# Nanobody variants against Edwardsiella tarda aryl-sulfate sulfotransferase

The surface covered by this nanobody was a mostly helical patch of aryl-sulfate sulfotransferase from Edwardsiella tarda, where hydrophobic side chains lay among charged and polar ones. All structures were computed, and every verdict on binding was a prediction from a modeled interface, not a measurement.

Target sequence: MCTVFSGQNPFNYTSSARSVRICGHVTSIRLENKFWQILESLAISQNKTLGQFISKLYMEALDNNIDMKNFSSLLRCSCLIHLENRVDQVNAA

Starting nanobody: QLQLVESGGGLVQAGGSMRLSCAASRNIELYDVGWHRQAPGKQRELVAKIVFTLTNYADSVKGRFTISRDNTKNTVYLQMNSLKVEDTAVYYCAAVSILTGATYWGQGTQVTVSS

In silico complex, binder last:
């Protein structure tokens, strides 16, 4: 645990802004690079571009009447939910 | 709201095969999906799930069960081969929103394996 935090690649927690087309509009989203990596992996698994995938997430959030005030936080939490669900697979060795 | 309906359960002899289906009321593309089971007198346990690109299986079913999904049909499957009496349980379909973490459960389908 301590080694993970102290030895982590600084790039992971450095933020990057990316322009993403969501529902026909270009939107700038800022996330830490580790979250971008996870979102890209999820998009690839679904045969989607990152923009297509984020647009699908946006539409799902609207369909569930989720407050869209802070979409970046929603994206980060979605990545964490994914990792929580994945933990059993990592530990199944 | 996502609704899940399981089907395909029933009575099967040991060594036999069975395929469970789980129909979702809407597109499940943005959900992690899985199958759980609950045997009489036991707690519900994970059987198989699909998270991201990875599948995970309980040790007791590895090599015998295969989970799959068809997003165009909004359906999740569990192919169960080489069934054993200890696989007897109610099998539940589960879906977890990758956006919200909300978990949705089906009503379950009974699988009974006779020797």

Numbering runs sequentially along each chain, not by an antibody scheme. Edited residues all belonged to the binder, and each mutant was compared with the working design, the best one up to that point.

## 1. Ser97Lys + Leu99Arg

Two CDR3 residues became long and positively charged. Their original partners were unknown because the starting nanobody could not be placed reliably on the target. The mutant underperformed in silico. Its placement was also uncertain, so no contacts explained the result.

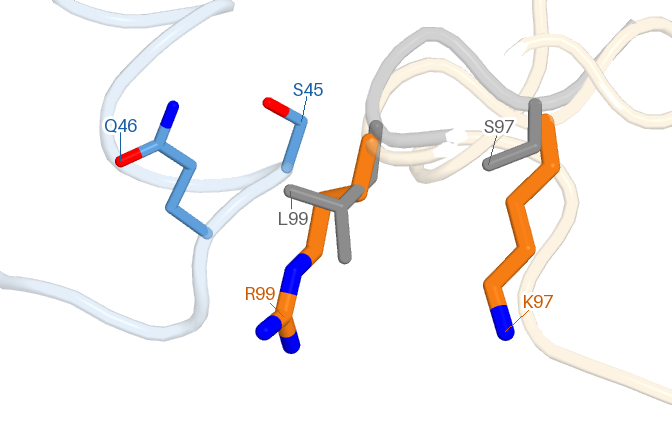
Ser97Lys + Leu99Arg with target Ser45 and Gln46, the old binder laid onto the new pose (old side chains gray, new ones orange, target residues blue). These views use one predicted model apiece and draw its polar contacts as dashes; the description keeps to bonds found in a majority of the models.

## 2. Phe52His

In CDR2, a phenylalanine with no assignable contacts became a smaller, more polar histidine. Binding was predicted to be weaker. No dependable pose emerged, leaving the loss of hydrophobic surface as only a possible cause.

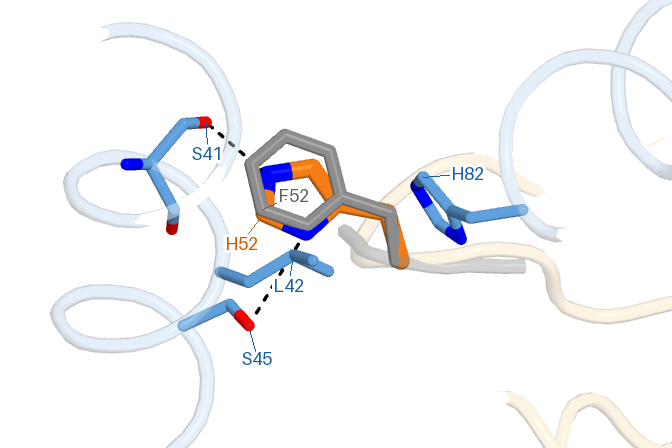
Phe52His with target Ser41, Leu42, Ser45 and His82.

## 3. Leu54Gly + Ile98Pro

These edits replaced hydrophobic residues in CDR2 and CDR3, neither with known partners. The predicted effect was negative, and the pose stayed unresolved. Glycine loosens a backbone and proline constrains it, so either might have disturbed its loop.

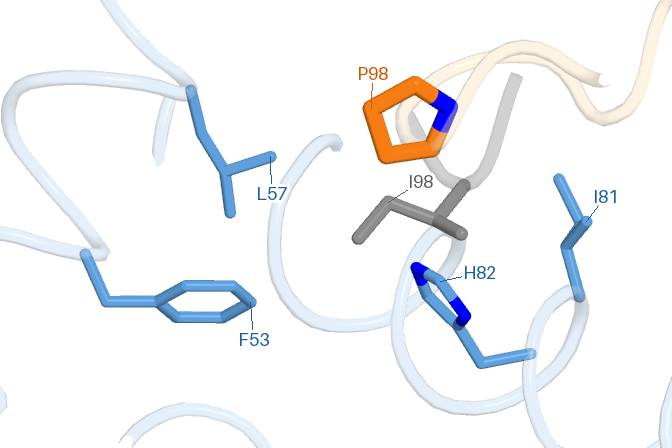
Ile98Pro with target Phe53, Leu57, Ile81 and His82.

## 4. Asp32His + Gly101Phe

CDR1 lost a negative charge and CDR3 gained a bulky ring, again at positions without established contacts. By the model, this mutant was less likely to bind. It had no trustworthy placement from which to infer why.

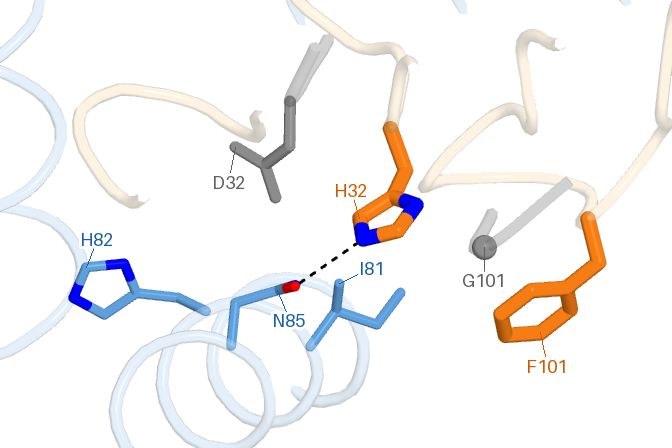
Asp32His + Gly101Phe with target Ile81, His82 and Asn85.

## 5. Phe52Glu + Leu99Phe

An acid replaced the CDR2 phenylalanine and a ring replaced the CDR3 leucine, both of undetermined contacts. The pair was predicted to destabilize the complex. With the pose still doubtful, neither edit could be singled out.

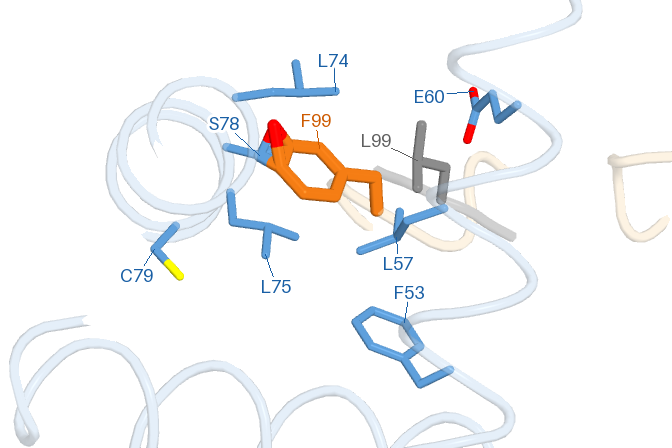
Leu99Phe with target Phe53, Leu57, Glu60 and Leu74, the old binder superimposed on the new pose.

## 6. Ile98Leu

Ile98 in CDR3, which had no defined partners, was exchanged for its isomer. The mutant was predicted to bind more tightly and became the working design.

The nanobody now had a credible pose. Leu98 lay against target Ser78, Ile81 and His82, with a backbone hydrogen bond to that serine. Leucine branches farther from the backbone than isoleucine, which may have let the loop fit against this helix.

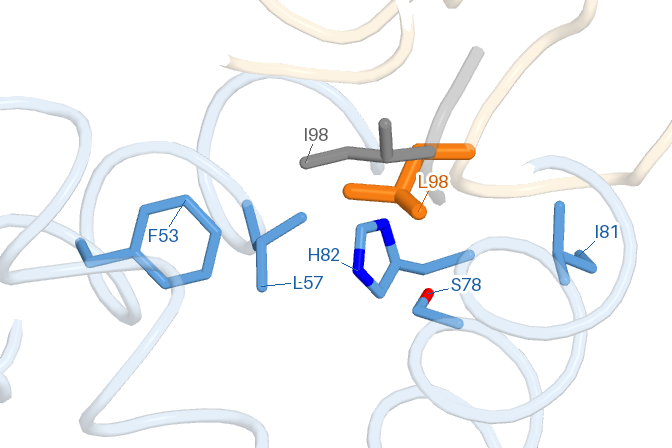
Ile98Leu with target Phe53, Leu57, Ser78, Ile81 and His82.

## 7. Ile28Ser + Leu99Ile

Ile28 in CDR1 made no persistent contact, while Leu99 in CDR3 rested on target Glu60, Ile66 and Leu74. The mutant outperformed the working design in silico, and both edits were kept.

The pose shifted. Ile99 met target Leu57, Glu60, Ala61 and Leu74, and Ser28 grazed target Lys56 and Glu60. Binder Arg26 and Glu29 lost salt bridges, while binder Asn27 gained a hydrogen bond to target Asp63. Better hydrophobic fit or the rearranged CDR1 could have been responsible.

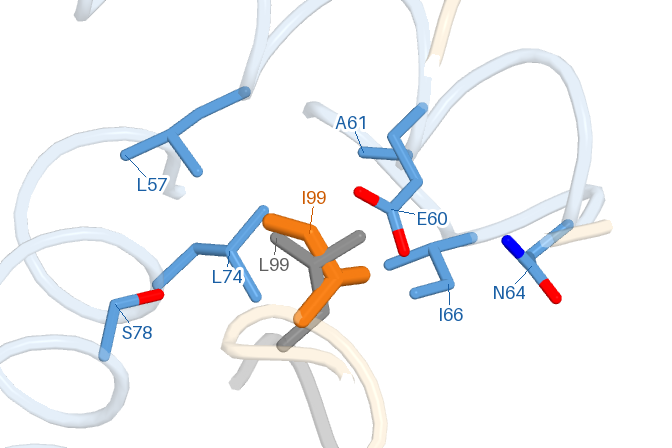
Leu99Ile with target Leu57, Glu60, Ala61, Ile66 and Leu74.

## 8. Asn56Thr + Ile99Leu

Asn56 in CDR2 hydrogen-bonded to the side chain and backbone of target Gln89 and touched target Ala93. It became threonine, while Ile99, on the patch around target Leu57, reverted to leucine. Predicted binding was far weaker, and the pose became unreliable. Leu99 had allowed a clear pose in mutant 6, so the threonine or the combination may have been the cause.

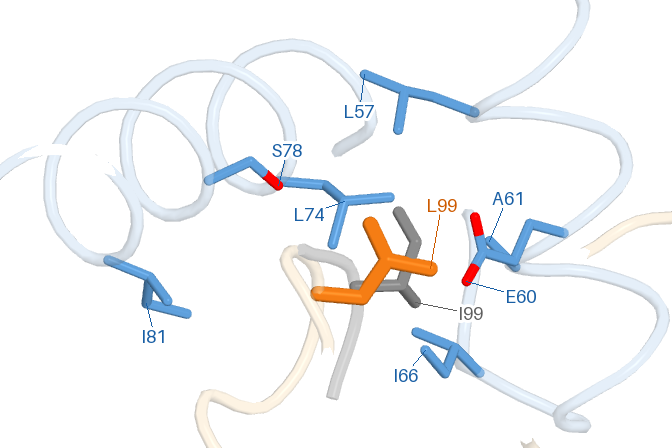
Ile99Leu with target Leu57, Glu60, Ala61 and Leu74.

## 9. Asn56Val + Ser97Asp

Both edits replaced hydrogen-bonding residues: Asn56 bonded to target Gln89, and Ser97 to target Glu60. The predicted effect was strongly negative, with no settled placement remaining. Valine's side chain cannot hydrogen-bond, and aspartate would have faced another acid, so either edit could have hurt.

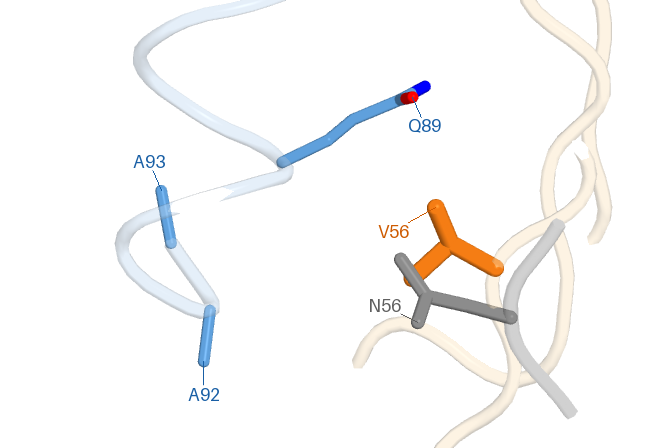
Asn56Val with target Gln89, Ala92 and Ala93.

## 10. Lys49Asp

This edit reversed the charge of a CDR2 residue that made a backbone hydrogen bond to target Gln89. The model rated the mutant far less likely to bind and could no longer place it reliably. A backbone bond does not require lysine, so that contact did not explain the drop. Altered electrostatics or loop shape might have.

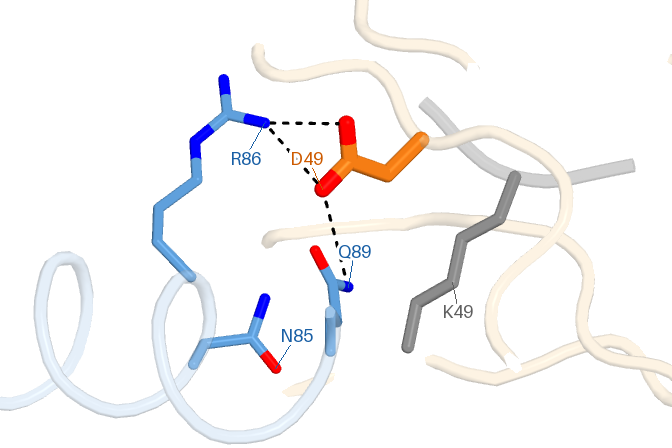
Lys49Asp with target Asn85, Arg86 and Gln89.

## 11. Ser28Arg + Val96His

Ser28 only brushed target Lys56 and Glu60, and Val96 in CDR3 scarcely reached target Asn85. Their larger replacements were predicted to stabilize the complex greatly, and this mutant became the working design.

Arg28 formed a salt bridge with target Glu60, and His96 a hydrogen bond with target Asn85. Binder Phe52 gained packing against target Gln46 and Phe53, and binder Leu54 against target Arg86, while binder Arg26 and Asn27 lost contacts. Longer side chains reaching complementary partners probably helped, though the two edits' shares were not separated.

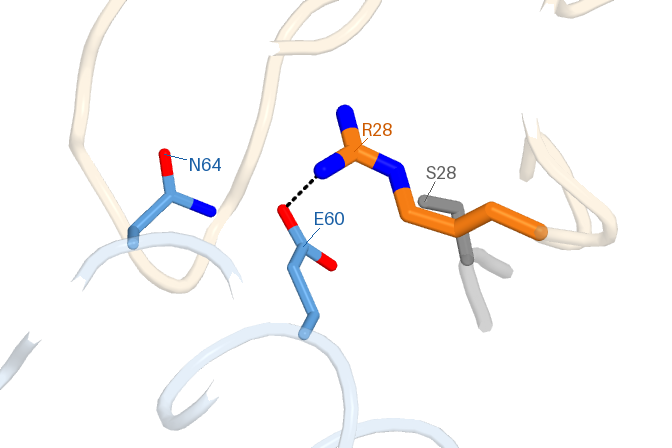
Ser28Arg with target Glu60 and Asn64.

## 12. Val51Leu + Asn56Thr

In CDR2, Val51 sat against target Asn85 and Gln89, and Asn56 bonded to the latter's backbone. Replacing both left predicted binding about the same, and the edits were not kept.

Leu51 touched target His82, Asn85 and Arg86, and Thr56 hydrogen-bonded to target Gln89. Binder Asp32 and His96 lost their bonds to target Asn85, perhaps offsetting the new packing. Unlike in mutant 8, threonine was compatible with a clear pose.

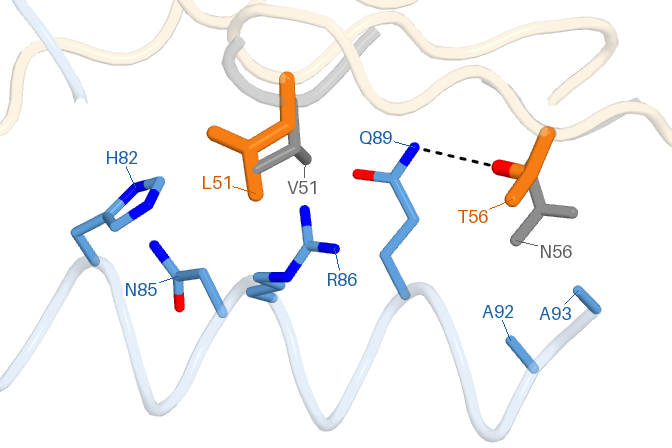
Val51Leu + Asn56Thr with target His82, Asn85, Arg86, Gln89 and Ala93.

## 13. Arg28Ser + Glu29Asp

Two CDR1 side chains were shortened: Arg28, salt-bridged to target Glu60, and Glu29, salt-bridged to target Lys48. The mutant underperformed by a wide margin in silico.

Asp29 kept its bridge, but Ser28 hardly reached target Glu60, and binder framework residues Arg69 and Asn71 lost hydrogen bonds to target Gln46. Removing the arginine seemed the likelier cause.

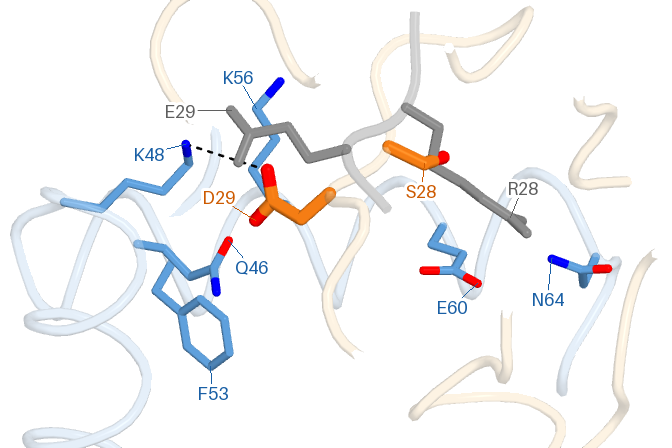
Arg28Ser + Glu29Asp with target Gln46, Lys48, Lys56 and Glu60.

## 14. Val51Leu + His96Val

Val51, in contact with target Asn85 and Gln89, was enlarged, and His96, hydrogen-bonded to that asparagine, returned to valine. The mutant was predicted to bind more weakly.

Leu51 made the same contacts as in mutant 12, while Val96 had no lasting partner. That comparison suggested that histidine was useful, although its hydrogen bond could not be the whole reason, since mutant 12 had lost it too.

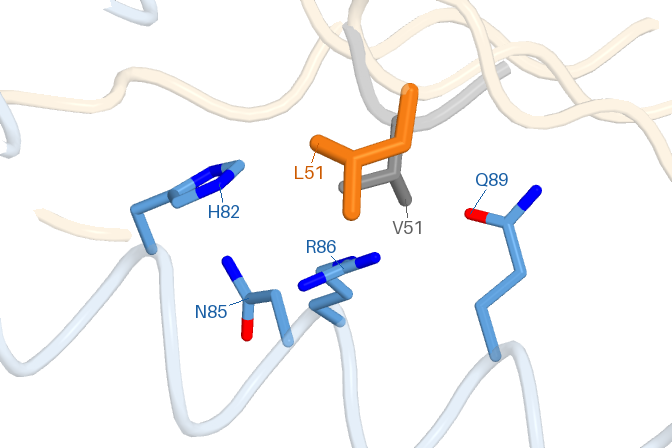
Val51Leu with target His82, Asn85, Arg86 and Gln89.

## 15. Arg28Ser + Leu54Thr

Arg28 paired with target Glu60, and Leu54 in CDR2 lay along target Arg86 and Gln89. With small polar residues at both positions, the nanobody was much less likely to bind, by the model.

It took a different pose, with Ser28 bonding to target Lys56 and Asp63 and Thr54 making no consistent contact. Losing the salt bridge and the leucine's packing together may have unseated it.

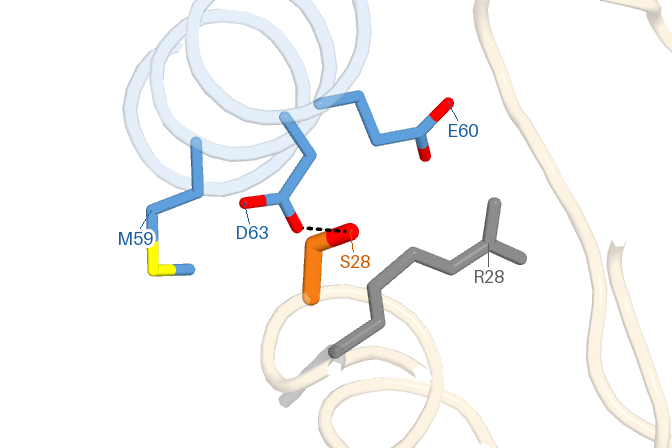
Arg28Ser with target Met59, Glu60 and Asp63, the old binder overlaid on the new pose.

## 16. Thr53Ser + Thr55His

Of these two CDR2 threonines, Thr53 leaned on target Ser45 and Thr55 just reached target Gln89. The predicted effect of replacing them was negative.

Ser53 only skimmed target Ser45 and Gln46, and His55 remained marginal. Binder Val51 and Leu54 each lost some packing. The methyl group of Thr53 may have helped seat the loop, though the histidine could also have interfered.

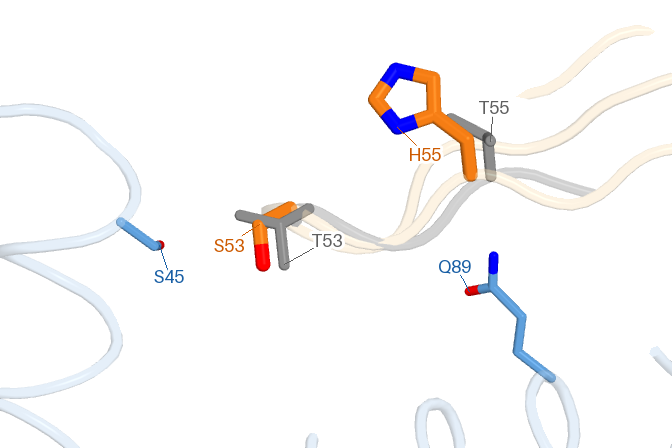
Thr53Ser + Thr55His with target Ser45 and Gln89.

## 17. Val51Gln

Val51, resting on target Asn85 and Gln89, became longer and polar. The edit was predicted to destabilize the complex.

Gln51 bonded to the backbone of target Asn85 and touched target Arg86. However, binder Asp32 lost its bond to target Asn85, and binder Lys49 and Leu54 lost their backbone bonds to target Gln89. The new hydrogen bond apparently did not repay this disruption.

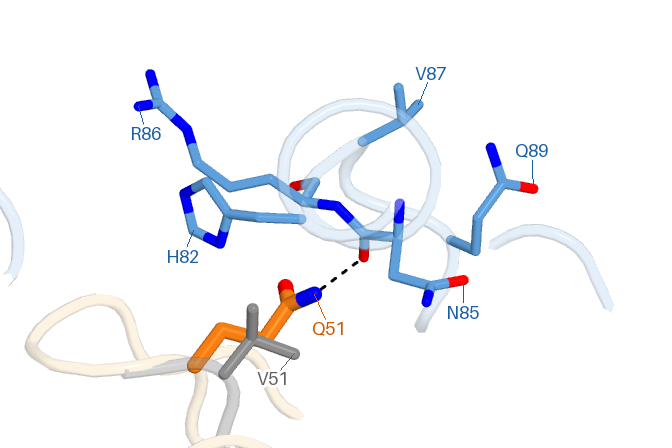
Val51Gln with target His82, Asn85, Arg86 and Gln89.

## The final design and what the target wants

Mutant 11 was the best overall and far outperformed the start in silico. Relative to the start, it carried Ile28Arg + Val96His + Ile98Leu + Leu99Ile.

Final sequence: QLQLVESGGGLVQAGGSMRLSCAASRNRELYDVGWHRQAPGKQRELVAKIVFTLTNYADSVKGRFTISRDNTKNTVYLQMNSLKVEDTAVYYCAAHSLITGATYWGQGTQVTVSS

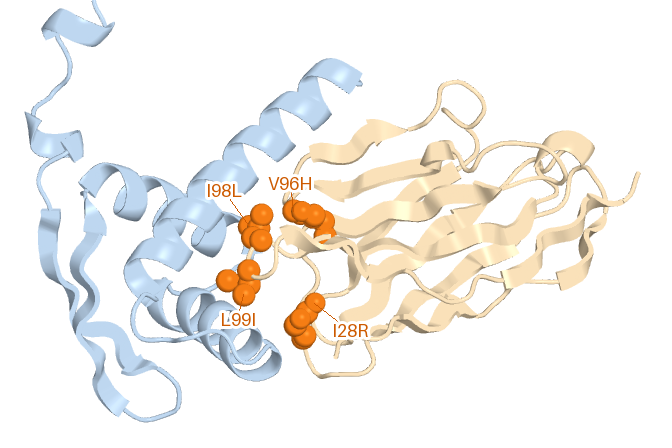
The whole final complex, with the target pale blue, the binder pale orange and side chains that differ from the start as orange spheres.

The predictions favored aliphatic side chains in CDR3: Leu98 against target Ser78, Ile81 and His82, and Ile99 against target Leu57, Ala61 and Leu74. Ile98Leu was the only retained edit tested alone. Around these, they favored a long positive residue at binder position 28 and a small hydrogen-bond donor at 97, both facing target Glu60, with histidine at 96 facing target Asn85.

In CDR2, the preferred binder had Phe52 against target Leu42, Gln46, Phe53 and His82, and Thr53 against target Ser45. Along the target stretch from Asn85 to Gln89, it had aliphatic residues at 51 and 54, lysine at 49 and a hydrogen-bonding side chain at 56.

Single edits argued against aspartate at binder position 49, glutamine at 51 and histidine at 52. Less directly, paired edits argued against shortening Arg28 or Leu54, and against aspartate at 97 or proline at 98. Overall, the predictions favored new contacts that left the CDR2 packing and its bonds to target Gln89 in place.